# Nanobody design against an Eikenella immunity protein 30 domain

The target was an immunity protein 30 domain-containing protein from Eikenella.

Target sequence: MKNVLEYNRILSKYRGDFDNYWYDYLVFNAIEIIDKFNDSEWEFLLNDLKNKKDELWYVAFIDTLSEIENFHNALASCILIFDKSSYEVQVSIIDTMNSILGTKKVTRDIMKKIKYIVVDFAPKSSIDSIVFHSLLSKLDHSK

Starting nanobody, numbered sequentially along the chain: QVQLQESGGGLVQAGGSLRLSCAASGNAANSLFMGWYRQAPGKEREFVAAIIGSVRTRYADSVKGRFTISRDNAKNTVYLQMNSLKPEDTAVYYCASPKYGYWGQGTQVTVSS

Predicted complex (target, then binder):
């Protein structure tokens, strides 16, 4: 549980888009710590994700997921929080899942779960639509 | 072995523009978090901009509204469009994938008053 406490402490320091110290240092420290999570620590985090969190916490969390080695738990986290997330966090989740699926192979069960949760997403901009359709293209090989 | 190569630096008058490029190869081409950092003489390196995945951009407060980071996945290249340049923007600019420890050699940007 030491790593979960330290990870949450770092994420609580995020102050938004203009947080230079976050993008210089803290985000990479957070990624290093979550990459050390054992199965018990991941189980705790995934169960804790069922609780509502602040918008900035979700933004920081999804940013750390983009580079972690445990991409299965990164995808599981994205799937758990997608429906309850704001539009801006949903776009970040879609972008994260699209990036992971561009370089990693996952099971058909995971592909089906992703397809189910994103099927009704309605992008509000052309940029968001590009990343969304890129994700859909990767999911279309799933039956 | 070079994983990141910057280009596009130079001398420009205040108010001018430059576009930096960062060509990524090998494992750096797969990095999801790519950033631009800069270091002025006698100062510590500081964050300038980052792109996470395809659409998430982040900027240092000092450059927001003037600089734009973008990414061309087909070319494995990250760009920094720098507009309304000021003498305080004078620095060596580094492209980075910091998690994996990939840093370019840097490109000099000099903004004369």
């Amino acid at each position: 549980m030491k790593n979960v406490l330290e990870y949450n402490r770092i994420l609580s320091k995020y102050r938004g888009d203009f947080d230079n110290y976050w993008y210089d240092y803290l985000v990479f420290n957070a990624i290093e710590i979550i990459d050390k999570f054992n199965d018990s620590e991941w189980e705790f985090l995934l169960n804790d994700l069922k609780n509502k969190k602040d918008e900035l916490w979700y933004v920081a969390f999804i940013d750390t997921l983009s580079e972690i080695e445990n991409f299965h738990n990164a995808l599981a986290s994205c799937i758990l929080i997608f429906d309850k997330s704001s539009y801006e966090v949903q776009v970040s989740i879609i972008d994260t899942m699209n990036s992971i699926l561009g370089t990693k192979k996952v099971t058909r069960d995971i592909m089906k779960k992703i397809k189910y949760i994103v099927v009704d997403f309605a992008p509000k901009s052309s940029i968001d639509s590009i990343v969304f359709h890129s994700l859909l293209s990767k999911l279309d090989h799933s039956k | 072995q070079v994983q990141l190569q910057e280009s596009g630096g130079g001398l420009v008058q205040a108010g001018g523009s430059l576009r930096l490029s960062c060509a990524a190869s090998g494992n750096a081409a797969n990095s999801l978090f790519m950033g631009w950092y800069r270091q002025a003489p006698g100062k510590e390196r500081e964050f300038v901009a980052a792109i996470i995945g395809s659409v998430r951009t982040r900027y240092a407060d000092s450059v927001k509204g003037r600089f734009t980071i973008s990414r061309d996945n087909a070319k494995n290249t990250v760009y920094l469009q720098m507009n309304s340049l000021k003498p305080e923007d004078t620095a060596v600019y580094y492209c980075a994938s910091p998690k994996y420890g990939y840093w370019g050699q840097g490109t000099q940007v000099t903004v004369s008053s």

All structures and effects here were computed, not measured, with each effect resting on how a structure prediction scored the interface.

## Step 1: L32F

The binder's L32, in CDR1, lay against target S66, E67 and S99, with a backbone hydrogen bond to E67. Phenylalanine was predicted to be harmless but no improvement, so the starting design remained the baseline. The ring also reached target D95 and T96, while binder F33 stopped packing against E67, and these changes may have cancelled out.

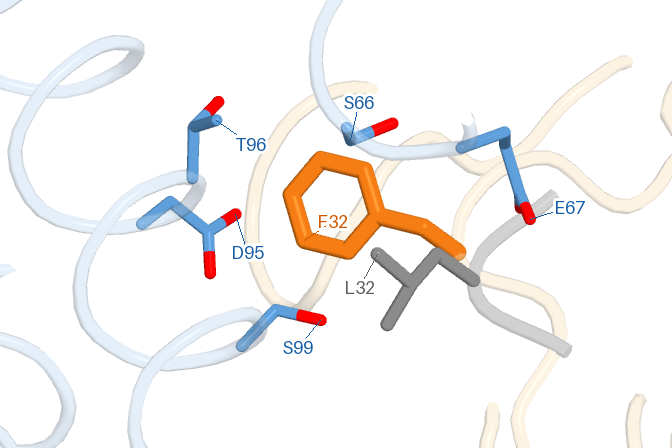
L32F beside target S66, E67, D95, T96 and S99, with the old side chain gray, the new one orange and the target's residues blue. These views use one predicted model apiece and draw its polar contacts as dashes; only those that persist from model to model count as bonds in the text.

## Step 2: R56I

In CDR2, R56 formed salt bridges with target D63 and D95, hydrogen-bonded to S66 and T96, and touched S92. With isoleucine, predicted affinity was lower, and the baseline stayed. No reliable pose emerged, probably because a hydrocarbon side chain offered nothing to this acidic, polar patch.

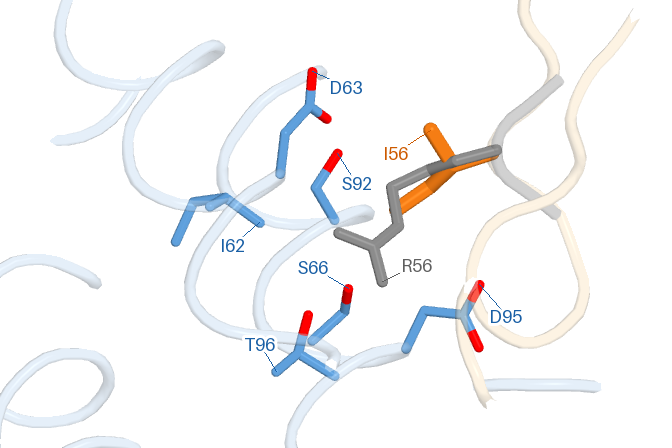
R56I with target D63, S66, S92, D95 and T96.

## Step 3: F33P

F33 in CDR1 rested on target V27, F28 and E67, and its backbone hydrogen-bonded to E67. Proline brought a large predicted loss and was discarded. The pose became uncertain. Proline removes both the aromatic ring and the backbone NH, and either could have mattered.

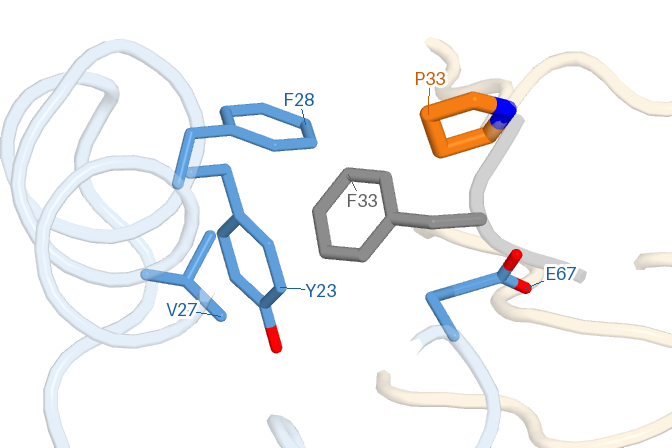
F33P with target Y23, V27, F28 and E67.

## Step 4: S31K, L32F and G101N

Binder S31 hydrogen-bonded to target E67, L32 lay against S66, E67 and S99, and G101 in CDR3 had no steady partner. The combination was superior by the score and became the baseline.

K31 only grazed E67, F32 added T96 to leucine's contacts, and N101 still lacked a steady partner. These contacts did not explain the gain. L32F had been neutral alone, but neither of the other substitutions could be singled out.

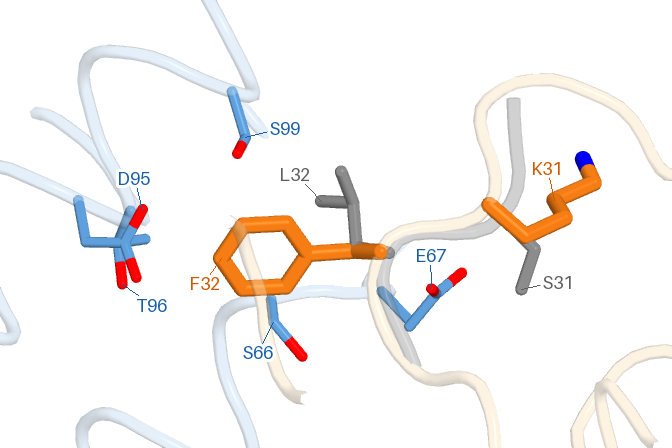
L32F and S31K near target S66, E67, D95, T96 and S99.

## Step 5: R56Y

Binder R56 still paired with target D63 and D95 and contacted S92 and T96. Tyrosine was predicted to destabilize the complex severely and was not kept. The model found no convincing placement. As with isoleucine, the missing positive charge was a likely cause, perhaps compounded by the rigid ring.

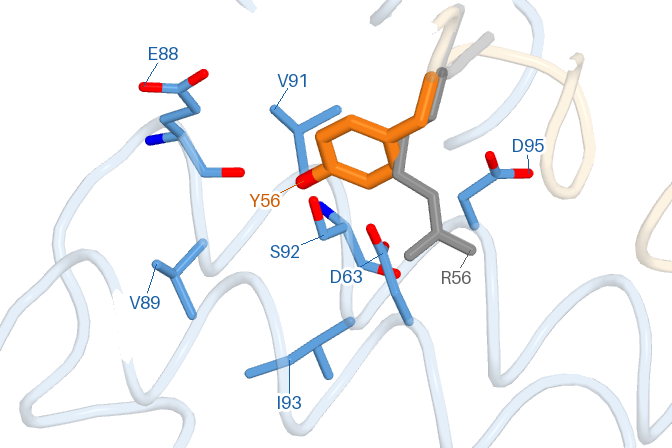
R56Y laid onto the baseline pose, near target D63, E88, S92 and D95.

## Step 6: P98I

P98 in CDR3 sat against target F28. Isoleucine raised predicted affinity and joined the baseline.

I98 kept the F28 contact while its neighbours readjusted. Binder Y37 now packed against target Y23 and F28, binder F33 traded F28 for I31, and binder F32 lost S66 and T96. A branched hydrophobic side chain may have fitted this nonpolar surface better, or removing proline may have let the loop settle.

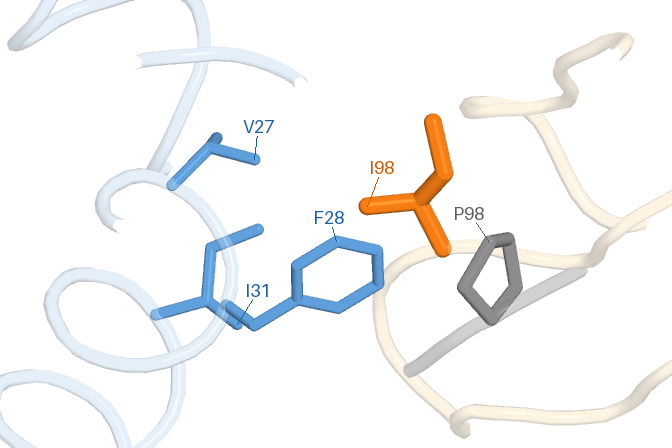
P98I facing target V27, F28 and I31.

## Step 7: I98G

The next substitution removed the I98 side chain that touched target F28. The predicted loss was large, and isoleucine stayed. No dependable pose was found. Glycine presumably left F28 less covered and made CDR3 more flexible than either proline or isoleucine had.

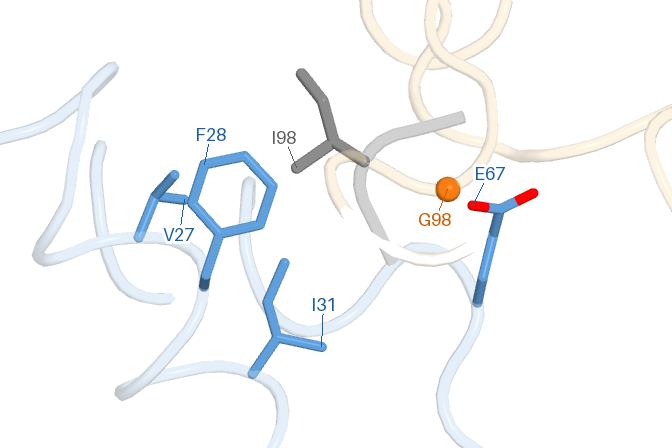
I98G placed on the baseline pose, with target V27, F28, I31 and E67.

## Step 8: F33M, V55L and R56P

Binder F33 touched target V27 and I31 and bonded to E67. In CDR2, V55 lay against target D95, I127 and V131, with a backbone hydrogen bond to D95, while R56 paired with D63 and D95. The set was far inferior by the score and was dropped. Its pose was unresolved. Losing the charge at 56 was a plausible cause, though the other substitutions could have contributed.

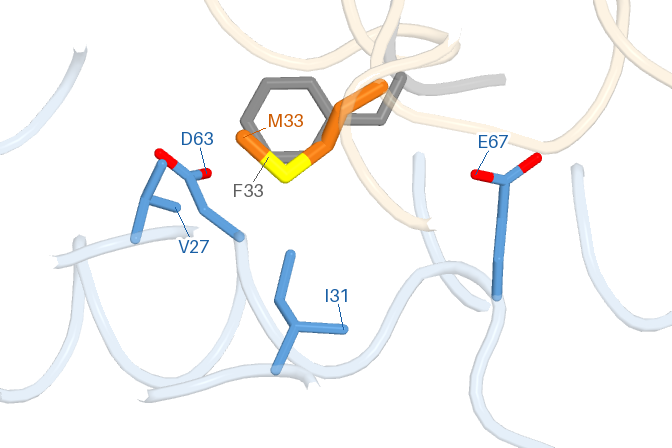
F33M overlaid on the baseline pose, near target V27, I31, D63 and E67.

## Step 9: G53T

G53 in CDR2 only brushed target D95 and S99. Threonine was predicted to be very harmful, so glycine remained. The variant had no trustworthy pose. The loop may have needed glycine's backbone freedom, or there may have been no room for a branched side chain.

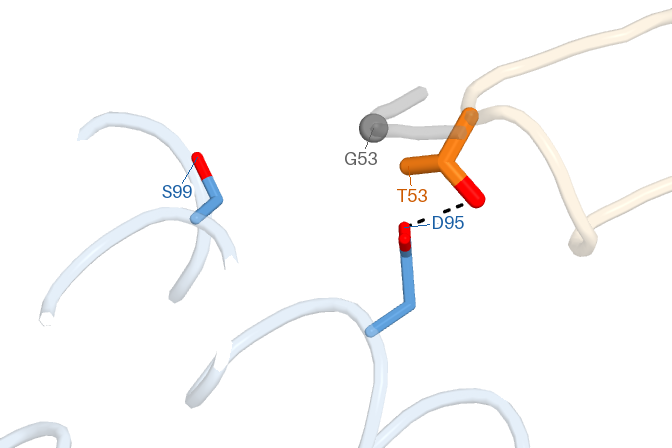
G53T next to target D95 and S99.

## Step 10: F32N, S54D and V55G

Binder F32 contacted target E67 and S99, the backbones of S54 and V55 bonded to target D95, and V55 also covered I127 and V131. Predicted affinity fell sharply, and the baseline was unchanged. The model could not place the variant with confidence. Stripping hydrophobic side chains and putting an aspartate near D95 were both plausible causes, but their effects could not be separated.

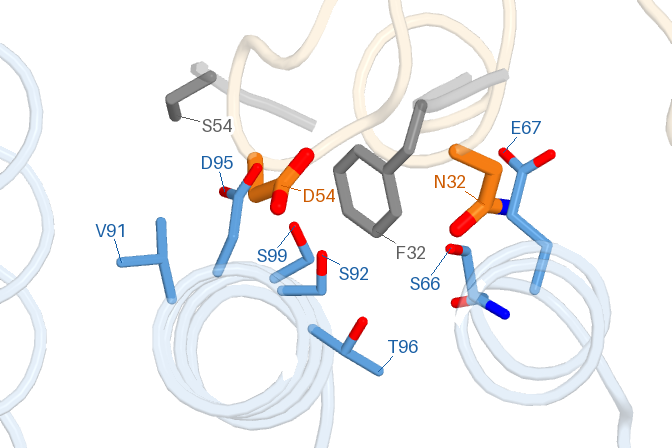
F32N and S54D on the baseline pose, with target S66, E67, S92, D95, T96 and S99.

## Step 11: Y100R

Y100 in CDR3 made only glancing contact with target E67. Arginine was inferior by the score and was set aside. Despite the acidic residues nearby, R100 found no steady partner. Binder F32 gained target S66 and D95, but binder F33 lost I31 and Y37 lost F28, suggesting that tyrosine had helped support the neighbouring packing.

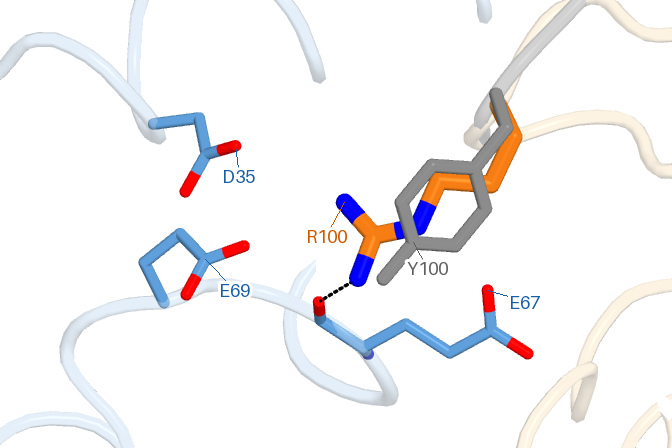
Y100R near target D35, E67 and E69.

## Step 12: R56K

Binder R56 bridged target D63 and D95, touched S92 and hydrogen-bonded to T96. Lysine was predicted to stabilize the complex and entered the baseline.

K56 kept the D63 salt bridge and hydrogen-bonded to S92, giving up D95 and T96. Binder F32 gained target S66 and D95, F33 moved from I31 to Y23, and R58 lost its bonds to Y23 and D63. Given the isoleucine and tyrosine results, positive charge seemed to be what mattered, and the slimmer lysine may have supplied it with less crowding.

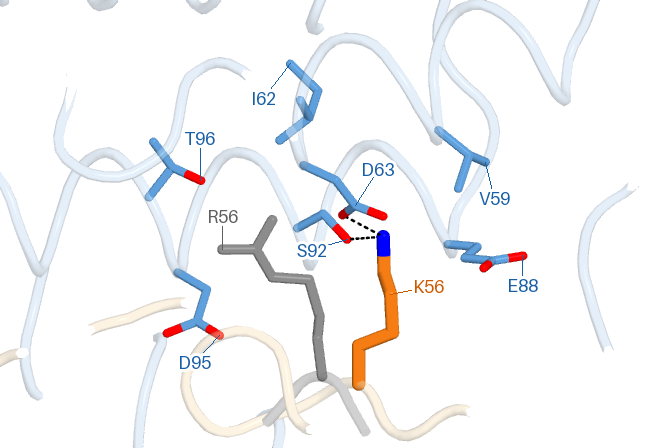
R56K among target D63, E88, S92, D95 and T96.

## Step 13: F33T, G53S and Y59H

Binder F33 now lay on target Y23 and V27 and bonded to E67. In CDR2, G53 grazed target D95 and Y59 grazed F18. Together the substitutions gave a large predicted loss and were not retained. No clear pose resulted. Earlier losses at 33 and 53 made those positions suspects, without establishing which was responsible.

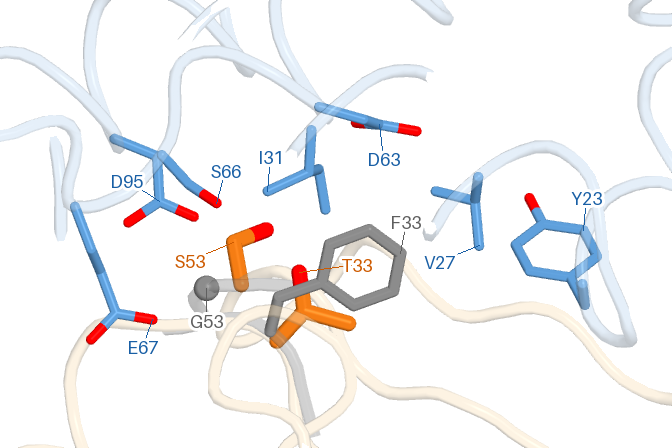
F33T and G53S superimposed on the baseline pose, near target Y23, V27, E67 and D95.

## Step 14: G53Y, I98F and Y100N

Binder G53 lightly touched target D95, I98 rested on F28, and Y100 lay against E67. This variant's predicted affinity was much lower, and the baseline held. Its placement was unreliable. A ring at 53, where even threonine had been poorly tolerated, could account for this, so the step said little about phenylalanine at 98.

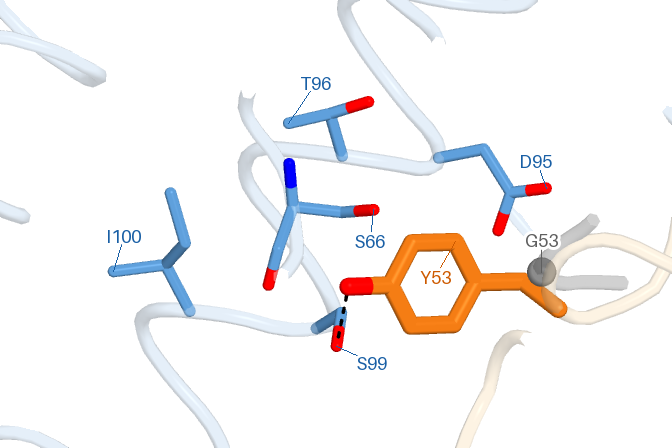
G53Y beside target S66, D95, T96, S99 and I100.

## Step 15: F32R

Binder F32 spread across target S66, E67, D95, T96 and S99, with its backbone bonded to E67. Arginine was predicted to be strongly destabilizing and was not adopted.

R32 gained a salt bridge with D95 and hydrogen bonds to S66 and S99. However, binder F33 lost its bond to E67 and its contact with Y23, and binder Y37 switched its hydrogen bond from the Y23 backbone to D24. The new polar contacts apparently did not repay these disruptions or the cost of partly burying a charge.

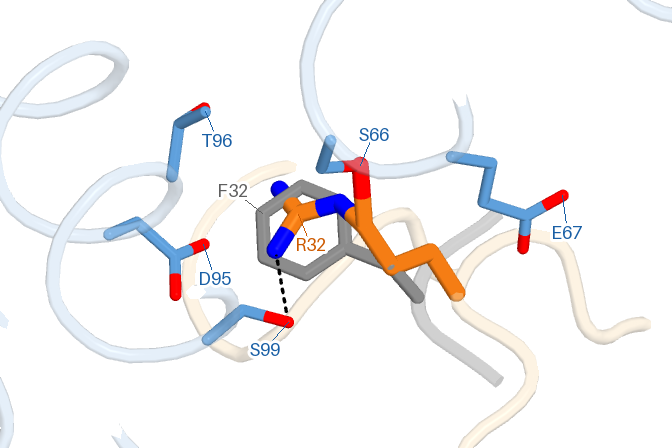
F32R against target S66, E67, D95, T96 and S99.

## Step 16: K56R, I98S and N101G

Binder K56 engaged target D63 and S92, while I98 and, by now, N101 both touched F28. The combination was far inferior by the score, and the baseline was kept.

The pose shifted. R56 paired with target D63 and E88 and bonded to Y14, S98 moved to N20, and G101 had no steady partner. Binder F32 lost D95, S99 and its bond to E67. Weaker packing on F28 may have let the binder slide, though no substitution was isolated here.

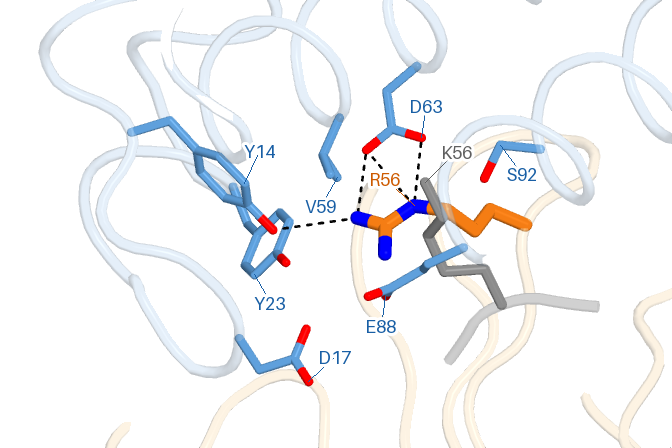
K56R with target Y14, D17, Y23, D63, E88 and S92.

## The resulting design

The best design was the step 12 baseline, carrying S31K, L32F, R56K, P98I and G101N. Its predicted affinity was much higher than the starting nanobody's, and its interface was modelled with confidence.

Final sequence: QVQLQESGGGLVQAGGSLRLSCAASGNAANKFFMGWYRQAPGKEREFVAAIIGSVKTRYADSVKGRFTISRDNAKNTVYLQMNSLKPEDTAVYYCASIKYNYWGQGTQVTVSS

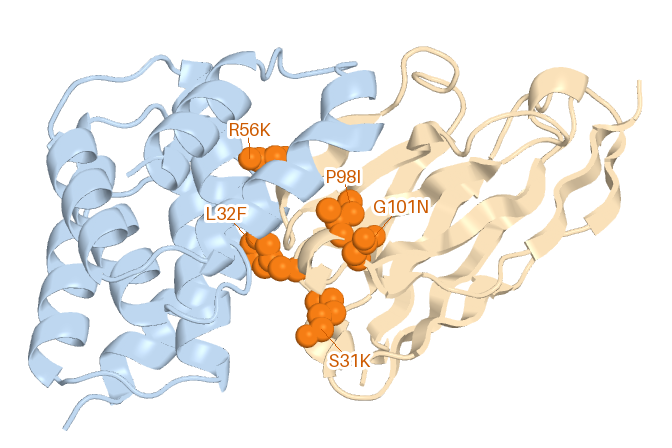
The final complex, with the target pale blue, the binder pale orange and the side chains that differ from the start as orange spheres.

## What the predictions favored

On the target's nonpolar patch around Y23, V27 and F28, the predictions favored hydrophobic cover from binder F33 and I98, backed by framework Y37, F47 and W103. At the acidic patch around target D63, they favored a positive charge at binder position 56, with lysine ahead of arginine. Position 32 accepted leucine or phenylalanine, and the backbones of 32 and 33 bonded to target E67.

CDR2 worked best with glycine at 53, beside the S54 and V55 backbone bonds to target D95 and the packing of V55 on I127 and V131. Binder R58 formed salt bridges with target D17 and E88, and binder K99 with target D35, although neither position was varied.

The predictions disfavored uncharged residues at 56, proline at 33, glycine at 98 and added bulk at 53. Although the target surface was acidic, arginine at 32 or 100 lowered predicted affinity, so extra positive charge was no substitute for the aromatic side chains there.